Designing a nanobody against a Hyphomicrobiales transcriptional regulator

Target, a transcriptional regulator from Hyphomicrobiales (possibly a single domain): MSELDDMRDALRRAIRKAGGPSVIGLAAGISQQAVGQWEICPPLRVLIVERCSGVSRYELRPDLYPLEGAPGAAGHEMQAPNGAAA

Starting nanobody, numbered sequentially along its chain: QVQLQQSGGGLVQAGGSLRLSCAASGRTASDYDMGWFRQAPGKEREFVGGITAKSGLTTYADSVRGRFTISRDDAKATVYLQMNSLKPEDTAVYYCATDRGGGGGSGPLGEIIWGQGTQVTVSS

Predicted starting complex, target first:
């Protein structure tokens, strides 16, 4: 499964776990139709979507929020979030 | 392609303040998500904070929450990062960023457009 497919799957899970695209839209200040157009989590909305859904930033956008550790610990090229990431 | 022009930065003592600016050419700032990442020497790039298109909702990394504030001037297509209570750990190259395709589903599939970067150095 490609990294892109993993990110698509993570977004679908996040929408489901949040309770639908309207929940994320309310939190993000956009319509549910706008959320419904997303293929992967927009790069600057990752923390909003994580907050709504419990799906981690490391799953939503591993290209922007890599896990720190040994190469096998995080699943692909990894840059740790600094301790500041929510 | 939109270009991001950053300004501000420099050297400041711990406890001091700086304001960074990021102007987007050819775009209305409120139509796109805008934000900031930073990269310290020998460390990975990390998200600092962002402001959402239209609604202007701000989010921040925990390490900067309460110290940094993002604001937007829609008329100037410019986003600001006000950095207060700076610490040596805030030393980094700061990059302004925007989503190439906005929040739409047919957009750039997570592509970010980066500014040129500006150095912030916080001395102890």
């Amino acid at each position: 499964m490609s990294e892109l497919d993993d990110m698509r799957d993570a977004l679908r899970r996040a929408i489901r776990k949040a309770g639908g695209p309207s929940v994320i839209g309310l939190a993000a200040g956009i319509s549910q139709q706008a959320v419904g157009q997303w293929e992967i989590c927009p790069p600057l909305r990752v923390l909003i979507v994580e907050r709504c859904s419990g799906v981690s930033r490391y799953e939503l956008r591993p290209d922007l929020y890599p896990l720190e550790g040994a190469p096998g610990a995080a699943g692909h090229e990894m840059q740790a979030p600094n301790g500041a990431a929510a | 392609q939109v270009q991001l022009q950053q300004s501000g930065g420099g050297l400041v003592q711990a406890g001091g303040s700086l304001r960074l600016s990021c102007a987007a050419s050819g775009r209305t700032a409120s139509d796109y998500d805008m934000g900031w990442f930073r990269q310290a020497p020998g460390k990975e790039r990390e998200f600092v904070g962002g402001i959402t298109a239209k609604s202007g909702l701000t989010t921040y990394a925990d390490s900067v929450r309460g110290r940094f504030t993002i604001s937007r001037d829609d008329a100037k297509a410019t986003v600001y990062l006000q950095m207060n209570s700076l610490k040596p750990e805030d030393t980094a190259v700061y990059y302004c960023a925007t989503d190439r395709g906005g929040g739409g589903g047919s957009g750039p599939l997570g592509e970010i457009i980066w500014g040129q970067g500006t150095q912030v150095t916080v001395s102890s």

Every structure and binding outcome here comes from prediction, not experiment.

1. Problem: What's the likely effect of D33E, L57V, G104T and G110A on the starting nanobody? Solution: Likely a large loss in binding, so the start remains the current lead. Originally, binder D33 in CDR1 lies against target L44 and forms a salt bridge with target R45. Binder L57 meets target A28, G104 grazes target Q37 and W38, and G110's backbone hydrogen-bonds to target R61. The variant cannot be placed reliably, and no single substitution can be blamed.

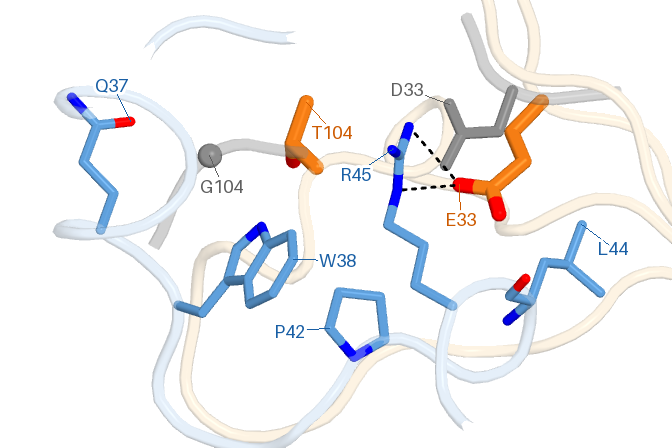
D33E and G104T near target Q37, W38, L44 and R45, with old side chains gray, new ones orange and target residues blue. Each close-up shows one of several predicted models, with close polar atoms joined by dashes; the text follows the consensus of the predictions, so the two can differ.

2. Problem: How do T52I in CDR2 and G104D, S106G and I112L in CDR3 change predicted binding? Solution: They boost it, and this becomes the current lead. Binder I52 keeps threonine's contact with target R45 and adds I48, while binder L112 extends from target P43 to L44 and L64. Binder D104 and G106 touch only lightly, but G103 gains a backbone hydrogen bond to target R45. Fuller coverage of nonpolar surface plausibly helps, though the substitutions share the credit.

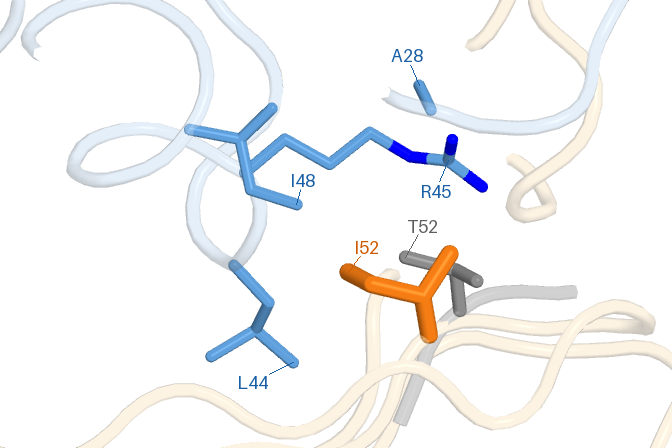
T52I with target A28, L44, R45 and I48.

3. Problem: Up, down or flat: where does S55D in CDR2 send predicted binding? Solution: Sharply down, so the lead stands. Binder S55 grazes target A28, whereas aspartate finds no stable partner. The nanobody shifts, losing its D99 contact with target P43 and its backbone hydrogen bonds to target R45 and R61. A charge may be unwelcome beside the nonpolar A28.

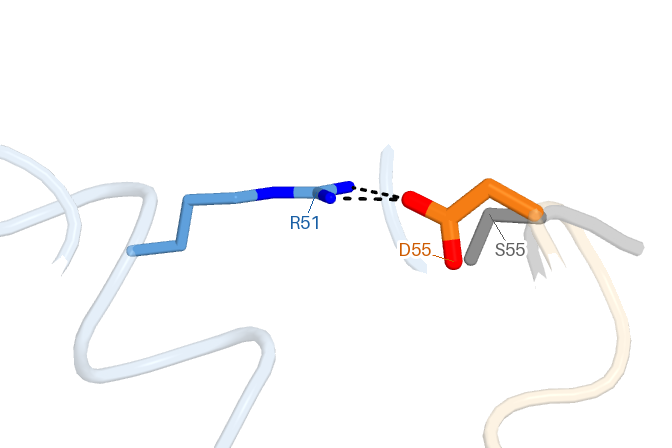
S55D and target R51, with the old binder overlaid on the new pose.

4. Problem: What's the likely effect of A97I at the base of CDR3? Solution: Likely a loss in binding, and it is dropped. Isoleucine presses on target L44, which alanine only brushes. However, the pose moves, binder F37 loses L44, and the backbone hydrogen bonds to target R45 and R61 disappear. The added bulk seems to displace better contacts.

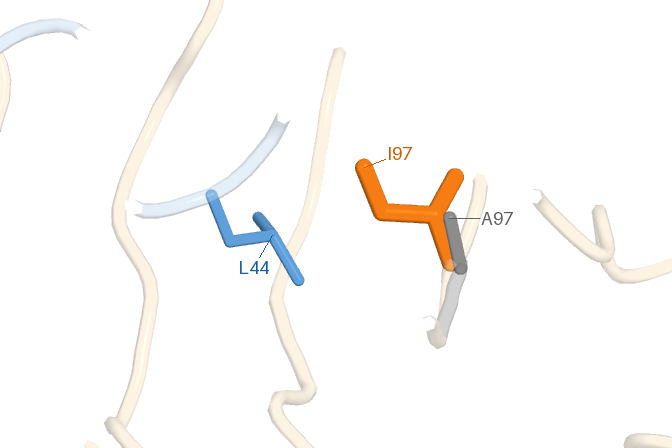
A97I beside target L44.

5. Problem: How do D33G and L112Y change predicted binding? Solution: They erode it severely, leaving the lead unchanged. No dependable pose emerges. Glycine removes the binder's salt bridge to target R45, and tyrosine puts a larger, more polar group where leucine meets target P43, L44 and L64. Either could be responsible.

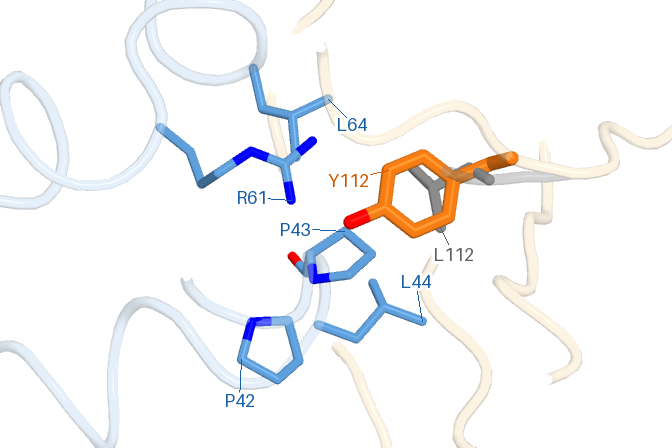
L112Y near target P43, L44, R61 and L64, with the variant overlaid on the earlier design's pose.

6. Problem: Up, down or flat: where do A53I in CDR2 and D104E in CDR3 send predicted binding? Solution: Flat, and neither is kept. Binder position 53 still touches the target only lightly. In a shifted pose, the longer E104 goes from glancing contacts to resting on target I30 and hydrogen-bonding with S31, W38 and R45. Binder S55 also bonds to target A28's backbone. New hydrogen bonds need not help, perhaps because they replace bonds to water.

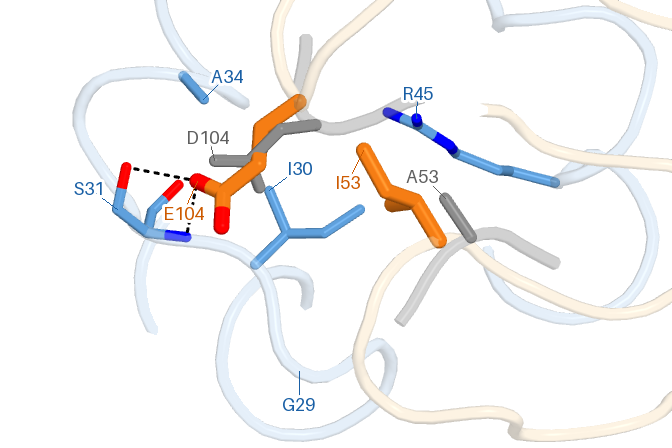
D104E and A53I near target I30, S31, A34 and R45.

7. Problem: What's the likely effect of D33E, A53F, D104Y and G110Q? Solution: Likely a large loss in binding, so the lead holds. The variant has no credible placement. Binder E33 keeps its charge, but its extra length might spoil the pairing with target R45. Two aromatic rings also replace lightly touching residues, and glutamine replaces the glycine bonded to target R61, so the cause is unresolved.

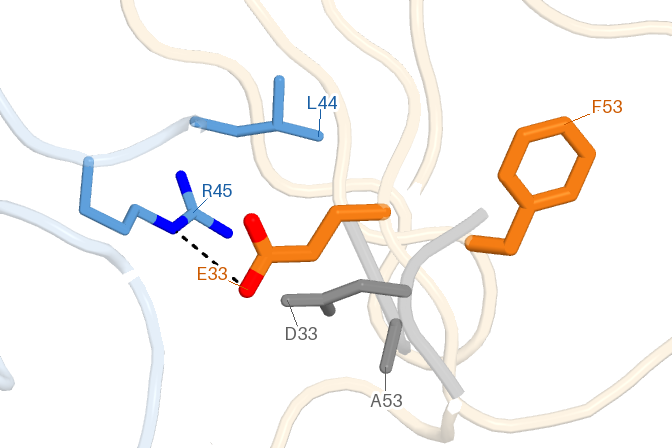
D33E and A53F with target L44 and R45.

8. Problem: How does P108I in CDR3 change predicted binding? Solution: It leaves binding about as is, and proline stays. Binder P108 only skims target E39, and isoleucine makes no lasting contact. This position appears to contribute little to the interface.

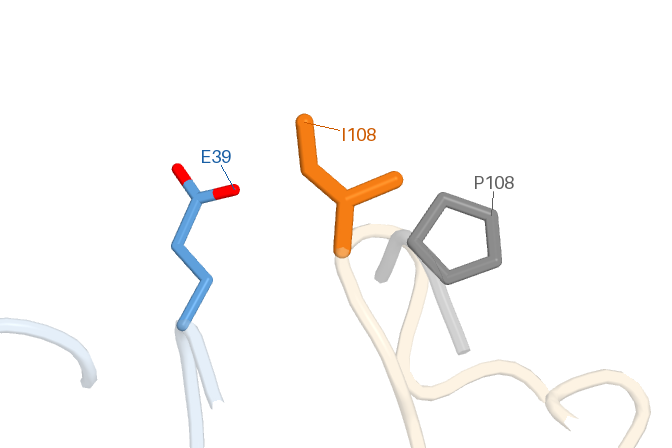
P108I and target E39.

9. Problem: Up, down or flat: where do D33N and G103D send predicted binding? Solution: Far down, and both are discarded. Binder N33 still meets target L44 but, being neutral, loses the salt bridge to R45. Binder position 103 trades its backbone hydrogen bond with target R45 for contact with I30. The shifted nanobody gains target L64 through F37, but D99 loses target P43 and G110 loses target R61. Releasing R45 is a plausible cause.

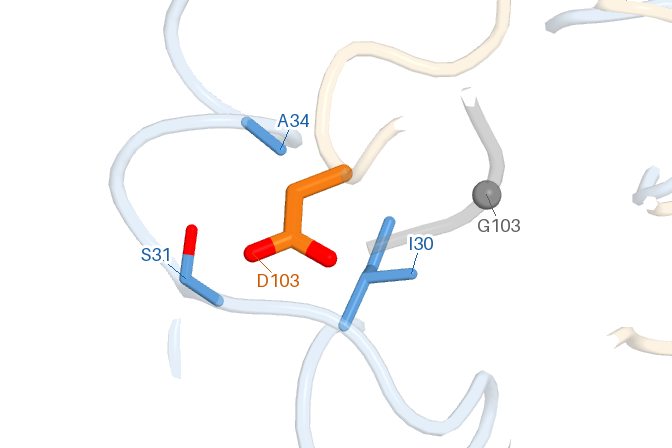
G103D near target I30, S31 and A34, with the old binder overlaid on the new pose.

10. Problem: What's the likely effect of D33I, G110F, E111I and L112M? Solution: Likely a large loss in binding, and the lead is retained. No trustworthy pose is found. Isoleucine at binder position 33 cannot pair with target R45's charge. The other substitutions rebuild the CDR3 stretch facing target P43, L44, R61 and L64, and their effects cannot be separated.

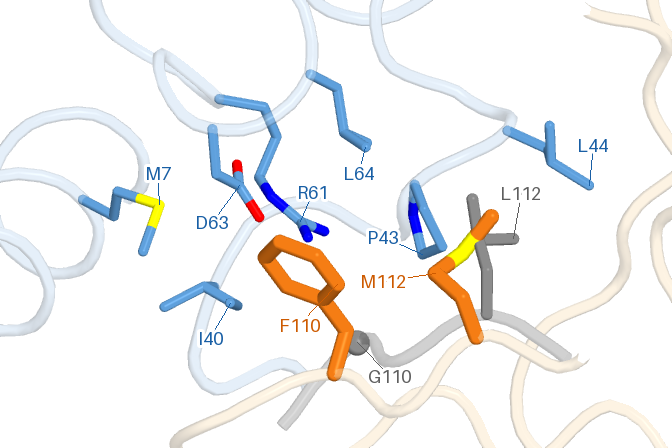
L112M and G110F near target P43, L44, R61 and L64, with the variant overlaid on the earlier design's pose.

11. Problem: How does G35K in CDR1 change predicted binding? Solution: It erodes binding severely, so glycine stays. Binder G35 sits just within reach of target L44, and with lysine the complex no longer settles into a convincing pose. A long, positive side chain probably fits poorly against this leucine and the neighboring target R45.

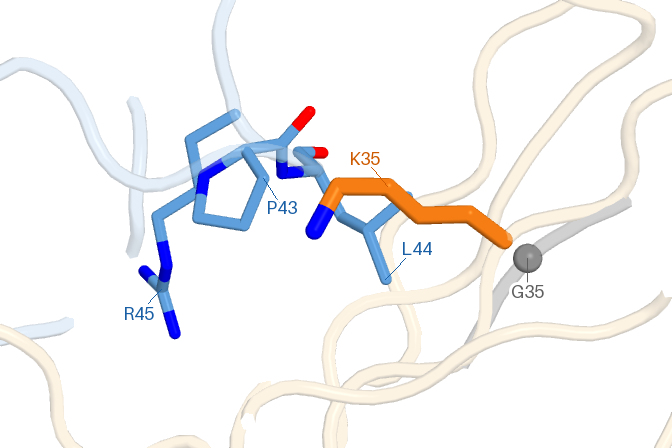
G35K near target P43, L44 and R45, with the variant overlaid on the earlier design's pose.

12. Problem: Up, down or flat: where does T59R in CDR2 send predicted binding? Solution: Down, and it is not adopted. Binder T59 rests on target L47 and I48 in a helix. Arginine keeps L47, loses I48 and brings its positive charge close to target R51. The pose moves and binder F37 gains target L64, but repulsion and the lost packing probably outweigh that.

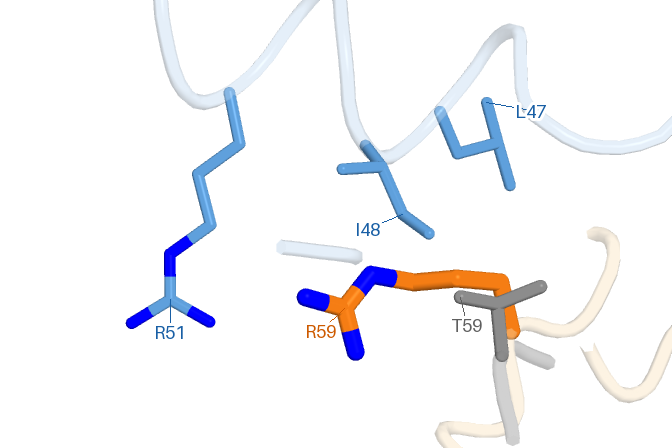
T59R with target L47, I48 and R51.

13. Problem: What's the likely effect of I52H, A53D, L109Y and L112M? Solution: Likely a large loss in binding, so the lead is unchanged. The model yields no reliable complex. Histidine is more polar than the isoleucine covering target R45 and I48, and methionine is more flexible than the leucine on target P43, L44 and L64. Binder A53 and L109 make only marginal contacts beforehand. The culprit is unknown.

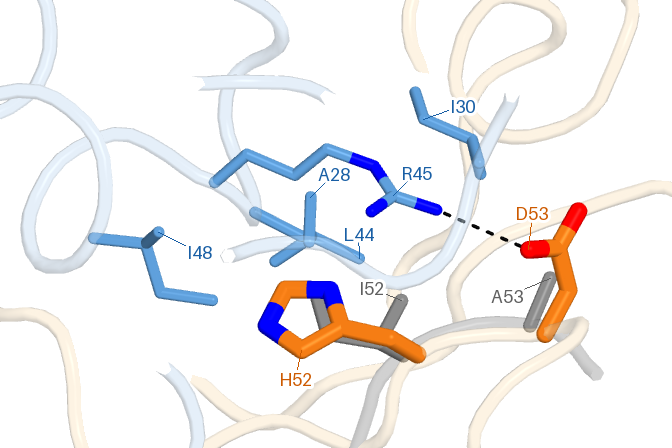
I52H and A53D near target A28, I30, R45 and I48.

14. Problem: How does G103R in CDR3 change predicted binding? Solution: It boosts binding, and the variant becomes the current lead. The pose shifts, yet binder R103 makes the same backbone hydrogen bond to target R45 as glycine. The contacts do not explain the gain, although replacing glycine might steady the loop.

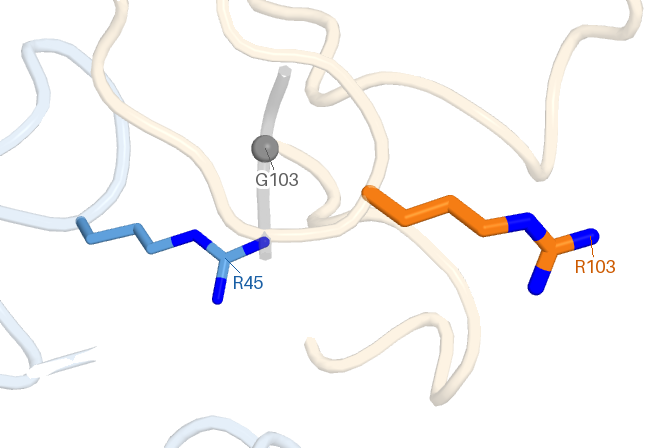
G103R with target R45.

15. Problem: Up, down or flat: where do K54G and S55I in CDR2 send predicted binding? Solution: Up, making this the current lead. Binder position 54 gives up a faint touch on target G29 and I30. As the pose adjusts, position 55 goes from having no stable partner to lying against target A28 and G29. A nonpolar side chain seems to suit this helix end, consistent with aspartate's loss in round 3, but K54G may also contribute.

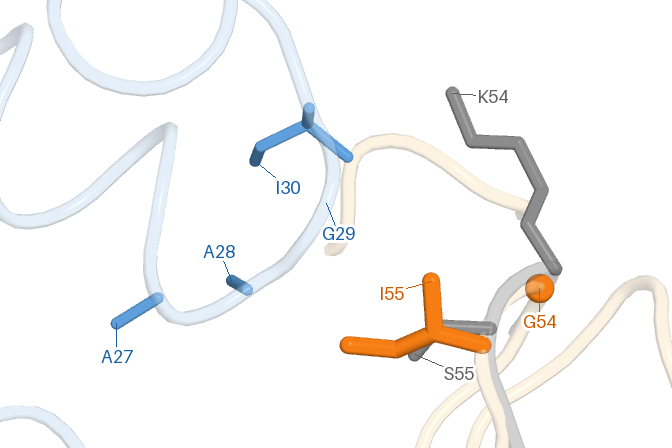
S55I and K54G near target A27, A28, G29 and I30.

16. Problem: What's the likely effect of I52V, G102D, D104T and G105Q? Solution: Likely a large loss in binding, so the lead stands. The shorter binder V52 keeps target R45 but loses A28 and I48. Binder T104 only grazes target A34 and lacks D104's backbone hydrogen bond to target W38. Binder D102 loses glycine's light contact with target R45, and Q105 only brushes target Q37. The pose shifts and binder R103's bond to target R45 breaks, so the damage may be cumulative.

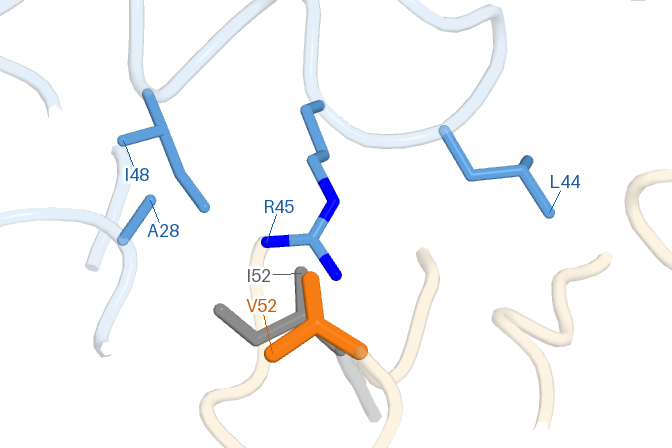
I52V with target A28, L44, R45 and I48.

The best design comes from round 15 and carries T52I, K54G, S55I, G103R, G104D, S106G and I112L. It is predicted to bind far better than the start, with a confidently modelled interface.

Final sequence: QVQLQQSGGGLVQAGGSLRLSCAASGRTASDYDMGWFRQAPGKEREFVGGIIAGIGLTTYADSVRGRFTISRDDAKATVYLQMNSLKPEDTAVYYCATDRGGRDGGGPLGELIWGQGTQVTVSS

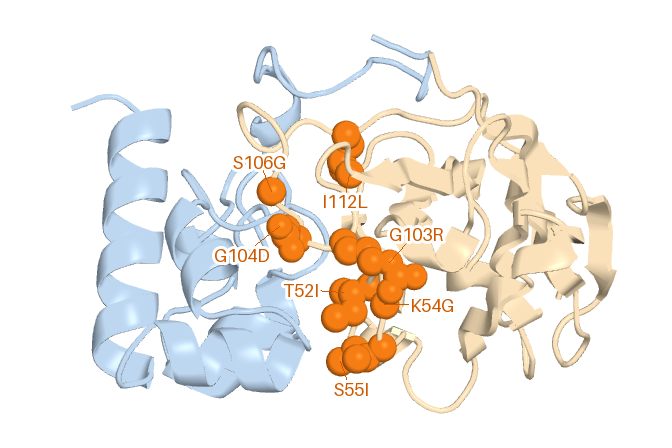
The final complex, with the target pale blue, the binder pale orange and side chains that differ from the start as orange spheres.

The predictions favor a binder built around target P43, L44 and R45. Binder D33 supplies the salt bridge to R45, and every variant replacing it fares far worse, though always alongside other substitutions. Binder F37, F47 and L112 surround target L44 with nonpolar side chains, while D99 and L112 cover target P43. Framework E44 of the binder also rests on target P66 and A74.

In CDR2, the models favor isoleucine at 52 and 55, with L57 and T59, covering target A28, G29, L47 and I48. In CDR3, they favor R103, D104 and G110, whose backbones hydrogen-bond to target R45, W38 and R61 respectively. They argue against bulk at binder positions 35 and 97 beside target L44, a negative charge at binder 55, and a positive charge at binder 59 near target R51.